Designing a minibinder for a bleomycin resistance protein

The target is the bleomycin resistance protein of a Poribacteria bacterium: MKLSEKWSGWIPILKAADATRSTAFYCEILGFTKDWEHRFQEGWPLYVSVSRGSLTLHLSEHEGDQAGQVSLFVRVDNVDAVYTEFVSKGLVTETPPKDQDYGVREFHFRDPDGHLLRFGERLANYDETRTP

The starting design is a 70-residue minibinder: GISRREMVRSYVEFLREQGVPVDEDVEQRAATVDPEEFIELFAEVMRRSGVDPDPYLPYFLHAFALFERQ

The predicted pose of the binder on its target:
């Protein structure tokens, strides 16, 4: 890598009103693995790391600069298989994967705190001149 | 709430759960150093144990900043 490639990636930090509940959602429904969790003492906010593949997220009960909801787009190789997996594990959503005008097949849903998760697969051989 | 020494002890216990040994002198220094030095101290200890500190850094920064505001 050249001089500008020292960046190592993102770790989104998501506000979680109840990080135990959020961990269950990400792990049991979305197939993430809990990497670790920590609470400074009983009654203090919980902080959790979950990951799947190369994607790492933190789920934080701490008050602070993460007060808003976020939107995350996850690129996947087979969006239909991902959707089928999530639904088989209990995901409730009205939006099955659909082909979008911009050449992506995607679906979306919200996590327990309202964070928007979009999963998408780039359509191969998309040709705007052949699409009416 | 929680004293800085209690916070540091909690971090040390957490790091040991991650397989990272922390010497007593490191623990004592962590209780008194500036926030930037605090982060570097634990990151160095983790690197010496072969544990990548990067996934943990947002948590160290966030929690430490919250304690400073108490």
């Amino acid at each position: 890598m050249k001089l500008s490639e020292k960046w190592s990636g993102w770790i989104p930090i998501l506000k979680a009103a109840d990080a135990t509940r959020s961990t269950a959602f990400y792990c049991e429904i979305l197939g993430f693995t809990k990497d670790w969790e920590h609470r400074f003492q009983e009654g203090w906010p919980l902080y959790v790391s979950v990951s799947r593949g190369s994607l790492t997220l933190h789920l934080s009960e701490h008050e602070g600069d993460q007060a808003g909801q976020v939107s995350l787009f996850v690129r996947v190789d087979n969006v239909d298989a991902v959707y089928t997996e999530f639904v088989s594990k209990g995901l409730v959503t009205e939006t099955p994967p659909k082909d979008q005008d911009y050449g992506v097949r995607e679906f979306h849903f919200r996590d327990p705190d309202g964070h928007l998760l979009r999963f998408g697969e780039r359509l191969a051989n998309y040709d705007e001149t052949r699409t009416p | 709430g929680i004293s800085r020494r209690e916070m540091v002890r909690s971090y040390v216990e957490f790091l040991r759960e991650q397989g990272v040994p922390v010497d007593e002198d490191v623990e004592q220094r962590a209780a008194t150093v500036d926030p930037e030095e605090f982060i570097e101290l634990f990151a160095e200890v983790m690197r010496r144990s072969g544990v990548d500190p990067d996934p943990y850094l947002p948590y160290f920064l966030h929690a430490f900043a919250l304690f400073e505001r108490q």

All structures and binding effects here are inferred by computation rather than observed.

The binder rests on the target mainly through helices 1 and 4. On helix 1, M7, S10 and Y11 gather around target loop residue F40, while F14 and Q18 reach target strand residue W36. On helix 4, Y59 lies against target W36, H38, F40 and Y47, and the binder's H62 and L66 meet the target's own H62. Each mutant is made from the current lead, initially this design, and compared with it.

1. F14→I + L66→D yields a binder predicted to be looser than the current lead. F14 packs against target W36 and H38, and L66 against target H62, but the mutant has no reliable modelled placement. Losing an aromatic ring and shortening a contact could both matter; their effects cannot be separated.

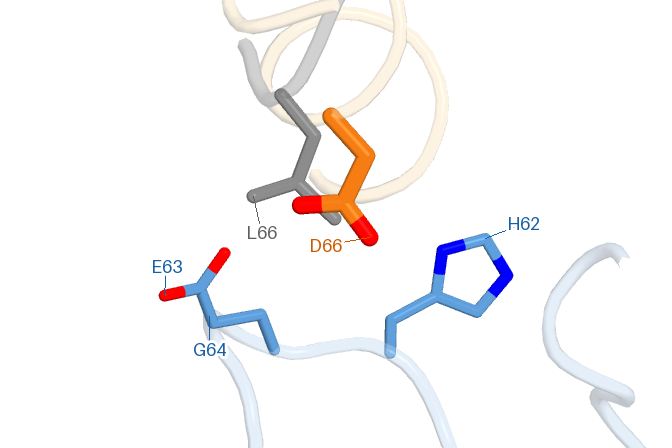
L66→D beside target H62, E63 and G64, with the old side chain gray, the new one orange and target residues blue. The close-ups each come from a single predicted structure, whose polar contacts are dashed; the text counts only contacts that most of the models share.

2. With Y11→K, predicted binding deteriorates. The tyrosine on helix 1 rests on target F40, whereas the lysine version cannot be positioned with confidence. A charged side chain is probably a poor neighbour for that nonpolar ring.

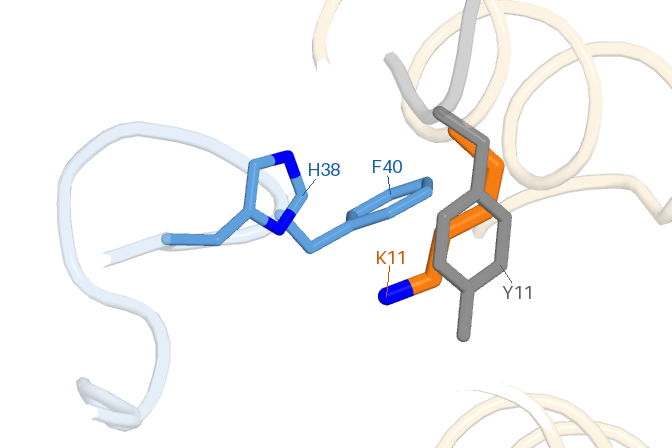
Y11→K with target H38 and F40.

3. Should Y11→K + Q18→R be made, recognition of the target is expected to weaken. These helix 1 positions originally touch target F40 and W36, and again no dependable binding arrangement emerges. Lysine alone already scores a setback, so this says little about arginine at 18.

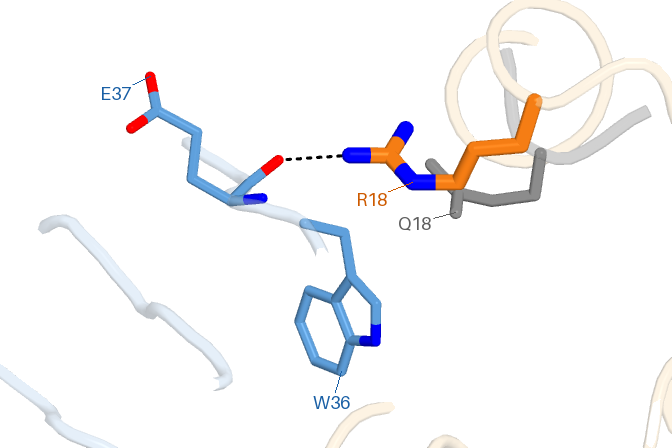
Q18→R with target W36 and E37.

4. Against the current lead, H62→R + L66→E wins on predicted binding. Both original helix 4 residues simply pack on target H62. R62 keeps that contact and reaches further along the loop, forming a salt bridge with target D65 and a hydrogen bond to the backbone of target G64. E66 hydrogen-bonds to target H62 and the same backbone. These polar contacts plausibly outweigh Y59 slipping off target F40. The pair is carried forward.

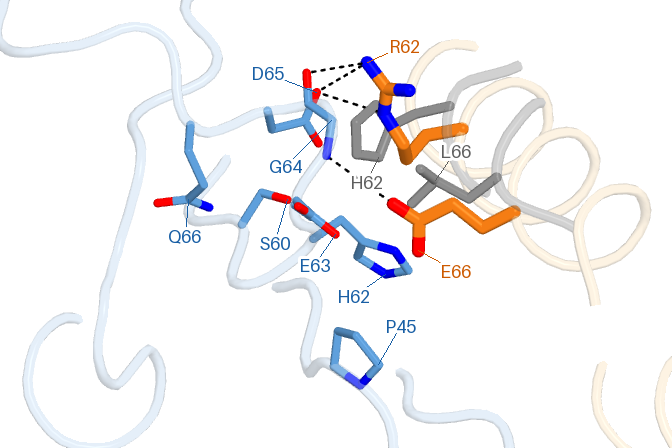
H62→R + L66→E amid target H62, E63, G64, D65 and nearby residues.

5. Here is what Y11→L does: it raises predicted affinity. Leucine packs on target F40 as tyrosine does, while E66 gives up its hydrogen bond to target G64. The contacts do not explain the gain, though a compact nonpolar side chain may fit better here. L11 joins the current lead.

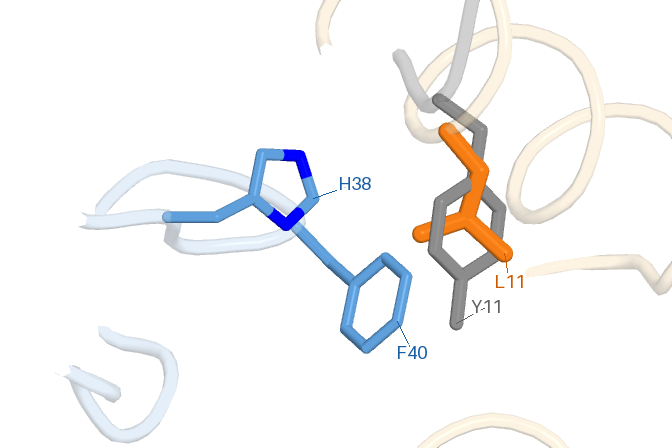
Y11→L with target H38 and F40.

6. With A63→E + E66→K included, the binder is predicted to fall far short of the current lead. E63 retains alanine's contact with target F40 and adds a hydrogen bond to target H62. K66 still hydrogen-bonds to that histidine but no longer packs on it, and R62 loses hold of target G64. Placing an acid beside a nonpolar ring, reversing the charge at 66, or both may be responsible.

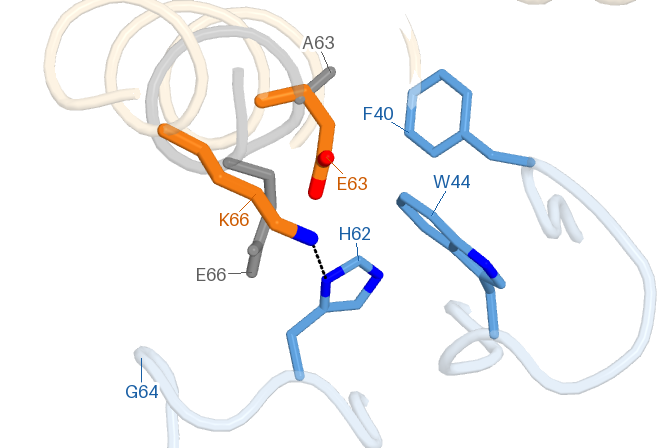
A63→E + E66→K with target F40, W44, H62 and G64.

7. P55→I + R62→Q gives a much looser binder in the prediction. On helix 4, the backbone hydrogen bond from P55 to target H58 disappears, and isoleucine only grazes the surface. Neutral glutamine cannot replace arginine's salt bridge to target D65 and merely brushes the loop. Either loss could contribute.

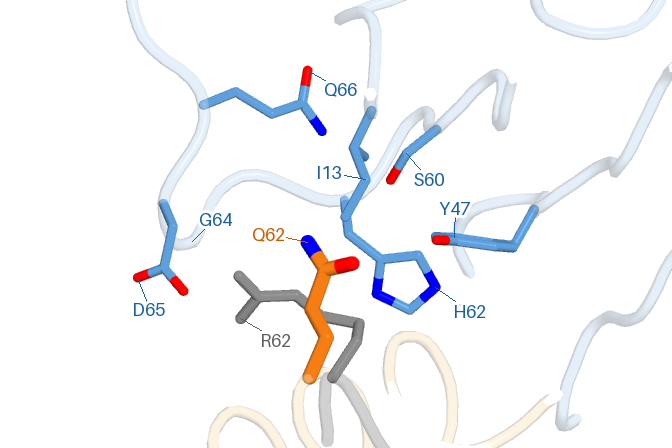
R62→Q near target H62, G64, D65 and surrounding residues.

8. Under Y59→G, computed binding deteriorates sharply. The tyrosine nestles among target W36, H38, F40 and Y47 and hydrogen-bonds to target H38; with glycine, no credible complex is found. Removing the side chain presumably empties this aromatic pocket, and glycine may also destabilize helix 4.

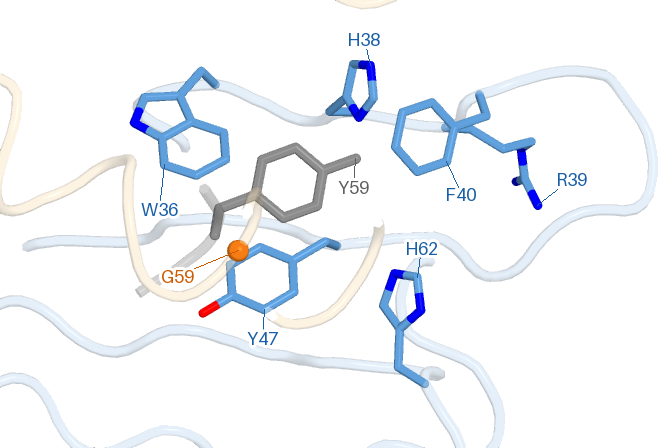
Y59→G with target W36, H38, F40, Y47 and their neighbours.

9. Should S10→V be made, recognition is expected to continue about unaltered. Valine still packs on target F40 but lacks serine's side-chain hydrogen bonds to target H38 and the backbone of target F40. Q18 meanwhile settles against target W36. Nonpolar packing may offset the lost bonds, and the current lead keeps serine.

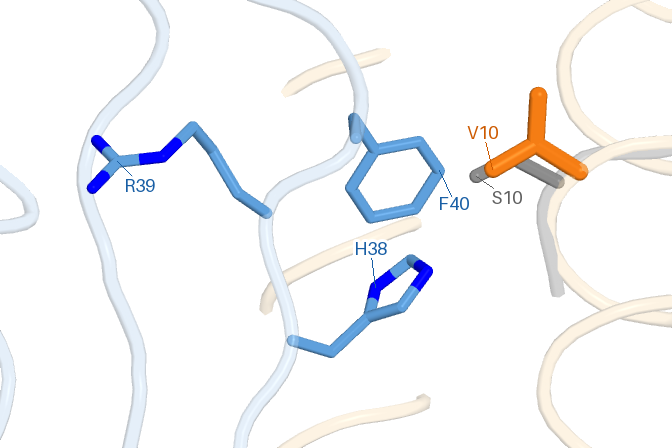
S10→V with target H38, R39 and F40.

10. Against the current lead, D54→S + Q70→K loses heavily on predicted binding. Position 54 on helix 4 only skims target I11 in either form, and the faint contact between terminal Q70 and target W44 vanishes. R62 also parts from target G64. Such small changes hardly explain so large a drop, although the shift toward positive charge might matter.

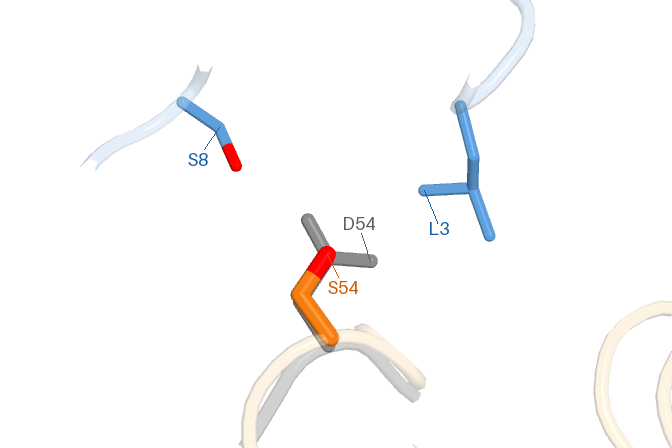
D54→S with target L3 and S8.

11. The effect of Q18→W + Y59→L is to lower predicted affinity. Tryptophan turns a glancing contact with target D35 and W36 into real packing, and I2, L11 and F14 also gain contacts. Leucine stays against target W36, H38 and Y47 but loses target F40 and the hydrogen bond to target H38. The missing tyrosine is a plausible cause, though this pair does not isolate it.

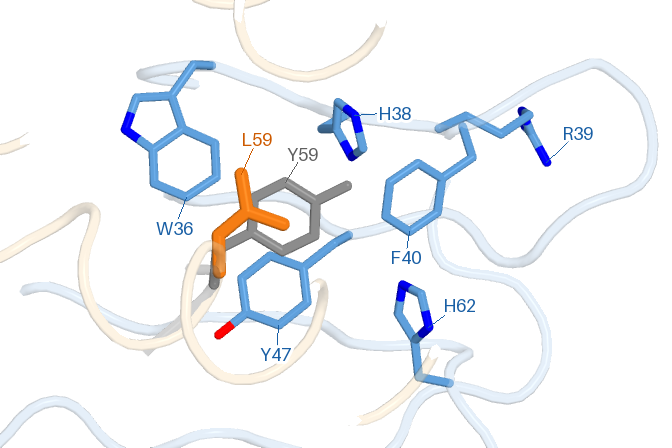
Y59→L with target W36, H38, F40, Y47 and their neighbours.

12. With M7→F included, the binder is expected to track the current lead closely. Both side chains pack on target F40 from helix 1. I2 picks up target Q41, and E66 hydrogen-bonds to the backbone of target E63 and G64, without evident benefit. Either hydrophobic residue seems to serve, and methionine stays.

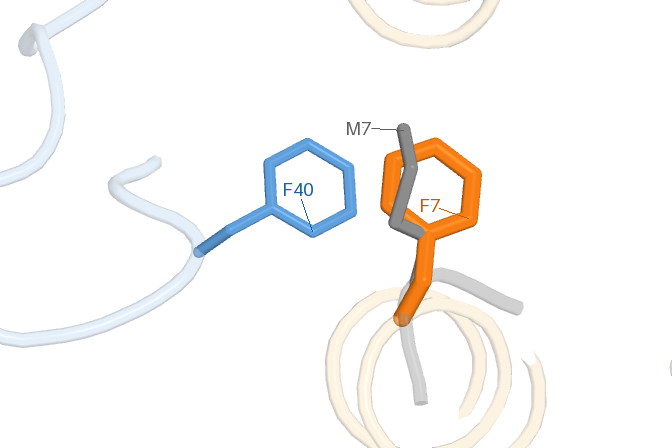
M7→F with target F40.

13. Y59→N yields a binder modelled as looser than the current lead. Asparagine preserves a hydrogen bond to target H38 and touches target W36 and Y47, but no longer packs on target H38 or F40. New contacts from I2 and E66 do not compensate. Alongside the glycine and leucine results, this suggests the pocket prefers a large ring that can also hydrogen-bond.

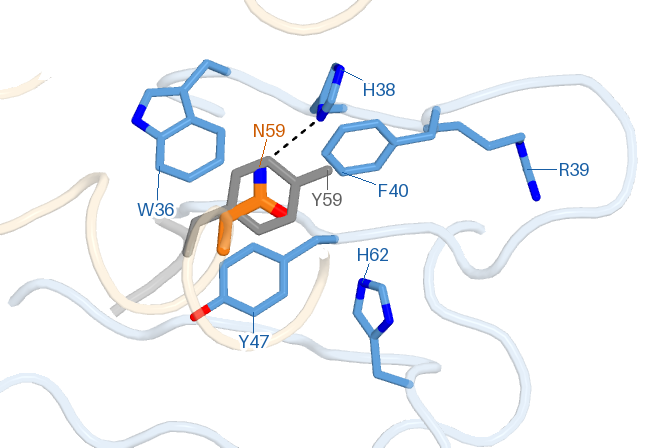
Y59→N with target W36, H38, F40, Y47 and their neighbours.

14. With R62→K, predicted binding deteriorates. Lysine keeps the salt bridge to target D65 and the packing on target H62, but loses target G64, including the backbone hydrogen bond. Positive charge alone appears insufficient: arginine's broad guanidinium group can engage the acid and the backbone together.

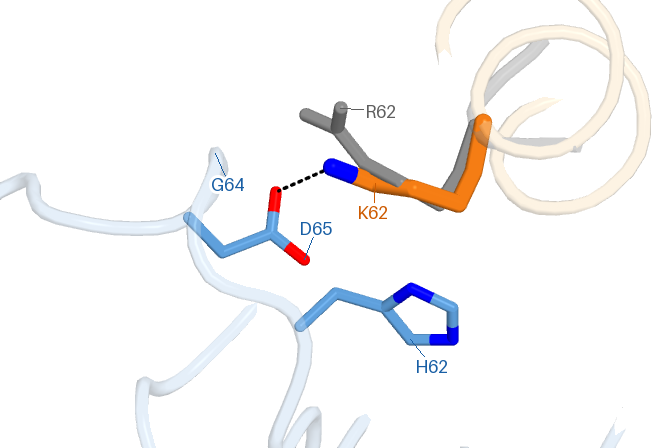
R62→K with target H62, G64 and D65.

15. Should L11→M + F14→Y be made, recognition is expected to worsen greatly. Methionine still meets target F40. Tyrosine keeps target H38 and hydrogen-bonds to the backbone of target E37, but gives up phenylalanine's packing on target W36. The added hydroxyl may draw the ring out of place, although methionine could share the blame.

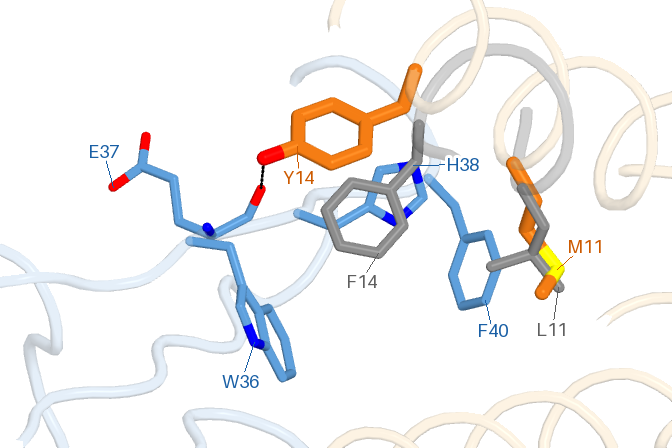
L11→M + F14→Y with target W36, E37, H38 and F40.

16. Against the current lead, I2→L + P35→E wins on predicted binding. In the binder's N-terminal loop, I2 packs on target W44, whereas L2 spreads across target F40, Q41 and W44. M7 now reaches target W44 too. Position 35, on helix 3, has no lasting target contact in either form. Broader packing may explain the gain, but an indirect effect of E35 remains possible. Both are kept.

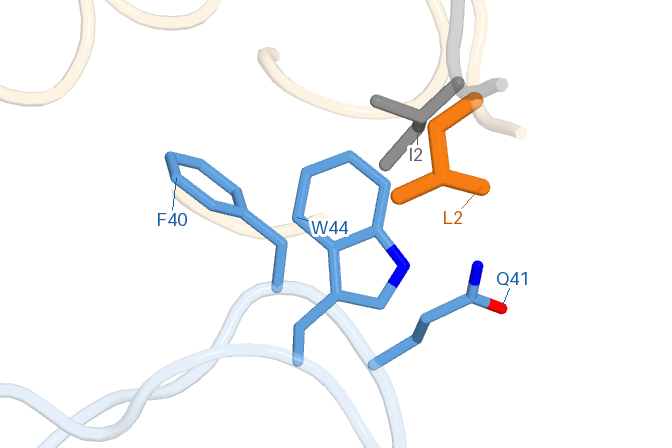
I2→L with target F40, Q41 and W44.

The best design carries I2→L + Y11→L + P35→E + H62→R + L66→E. It is predicted to bind far better than the start, with a confidently modelled interface.

Its sequence is: GLSRREMVRSLVEFLREQGVPVDEDVEQRAATVDEEEFIELFAEVMRRSGVDPDPYLPYFLRAFAEFERQ

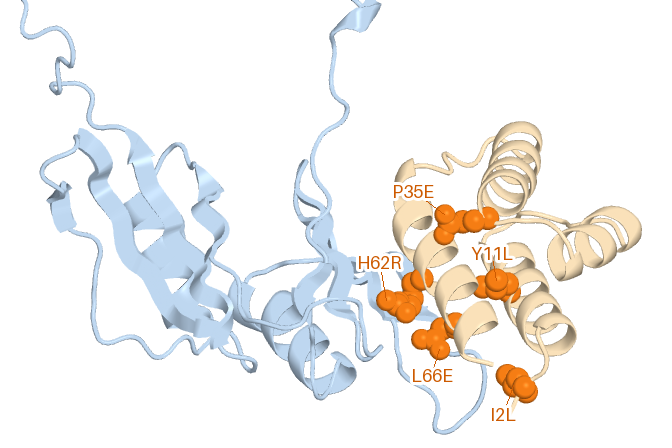
The final complex, with the target pale blue, the binder pale orange and side chains that differ from the start as orange spheres.

For this target, the predictions favor nonpolar cover over its aromatic residues and precise polar contacts along its H62–D65 loop. Binder L2, M7 and L11 surround target F40, with L2 and M7 also covering target W44. Position 7 tolerates phenylalanine, and position 10 accepts serine or valine. Binder F14 lies on target W36 and H38, and the P55 backbone holds target H58. The clearest preferences are tyrosine at binder position 59, filling the pocket of target W36, H38 and Y47, and arginine at 62, joining target D65 to the neighbouring backbone. Glutamate at 66 accompanies that arginine well, against target H62.

The predictions disfavor lysine at 11, smaller side chains at 59, and even the conservative lysine at 62. Replacing F14, P55, A63 or E66, or changing D54 and Q70, also calls for caution, although that evidence comes only from paired substitutions.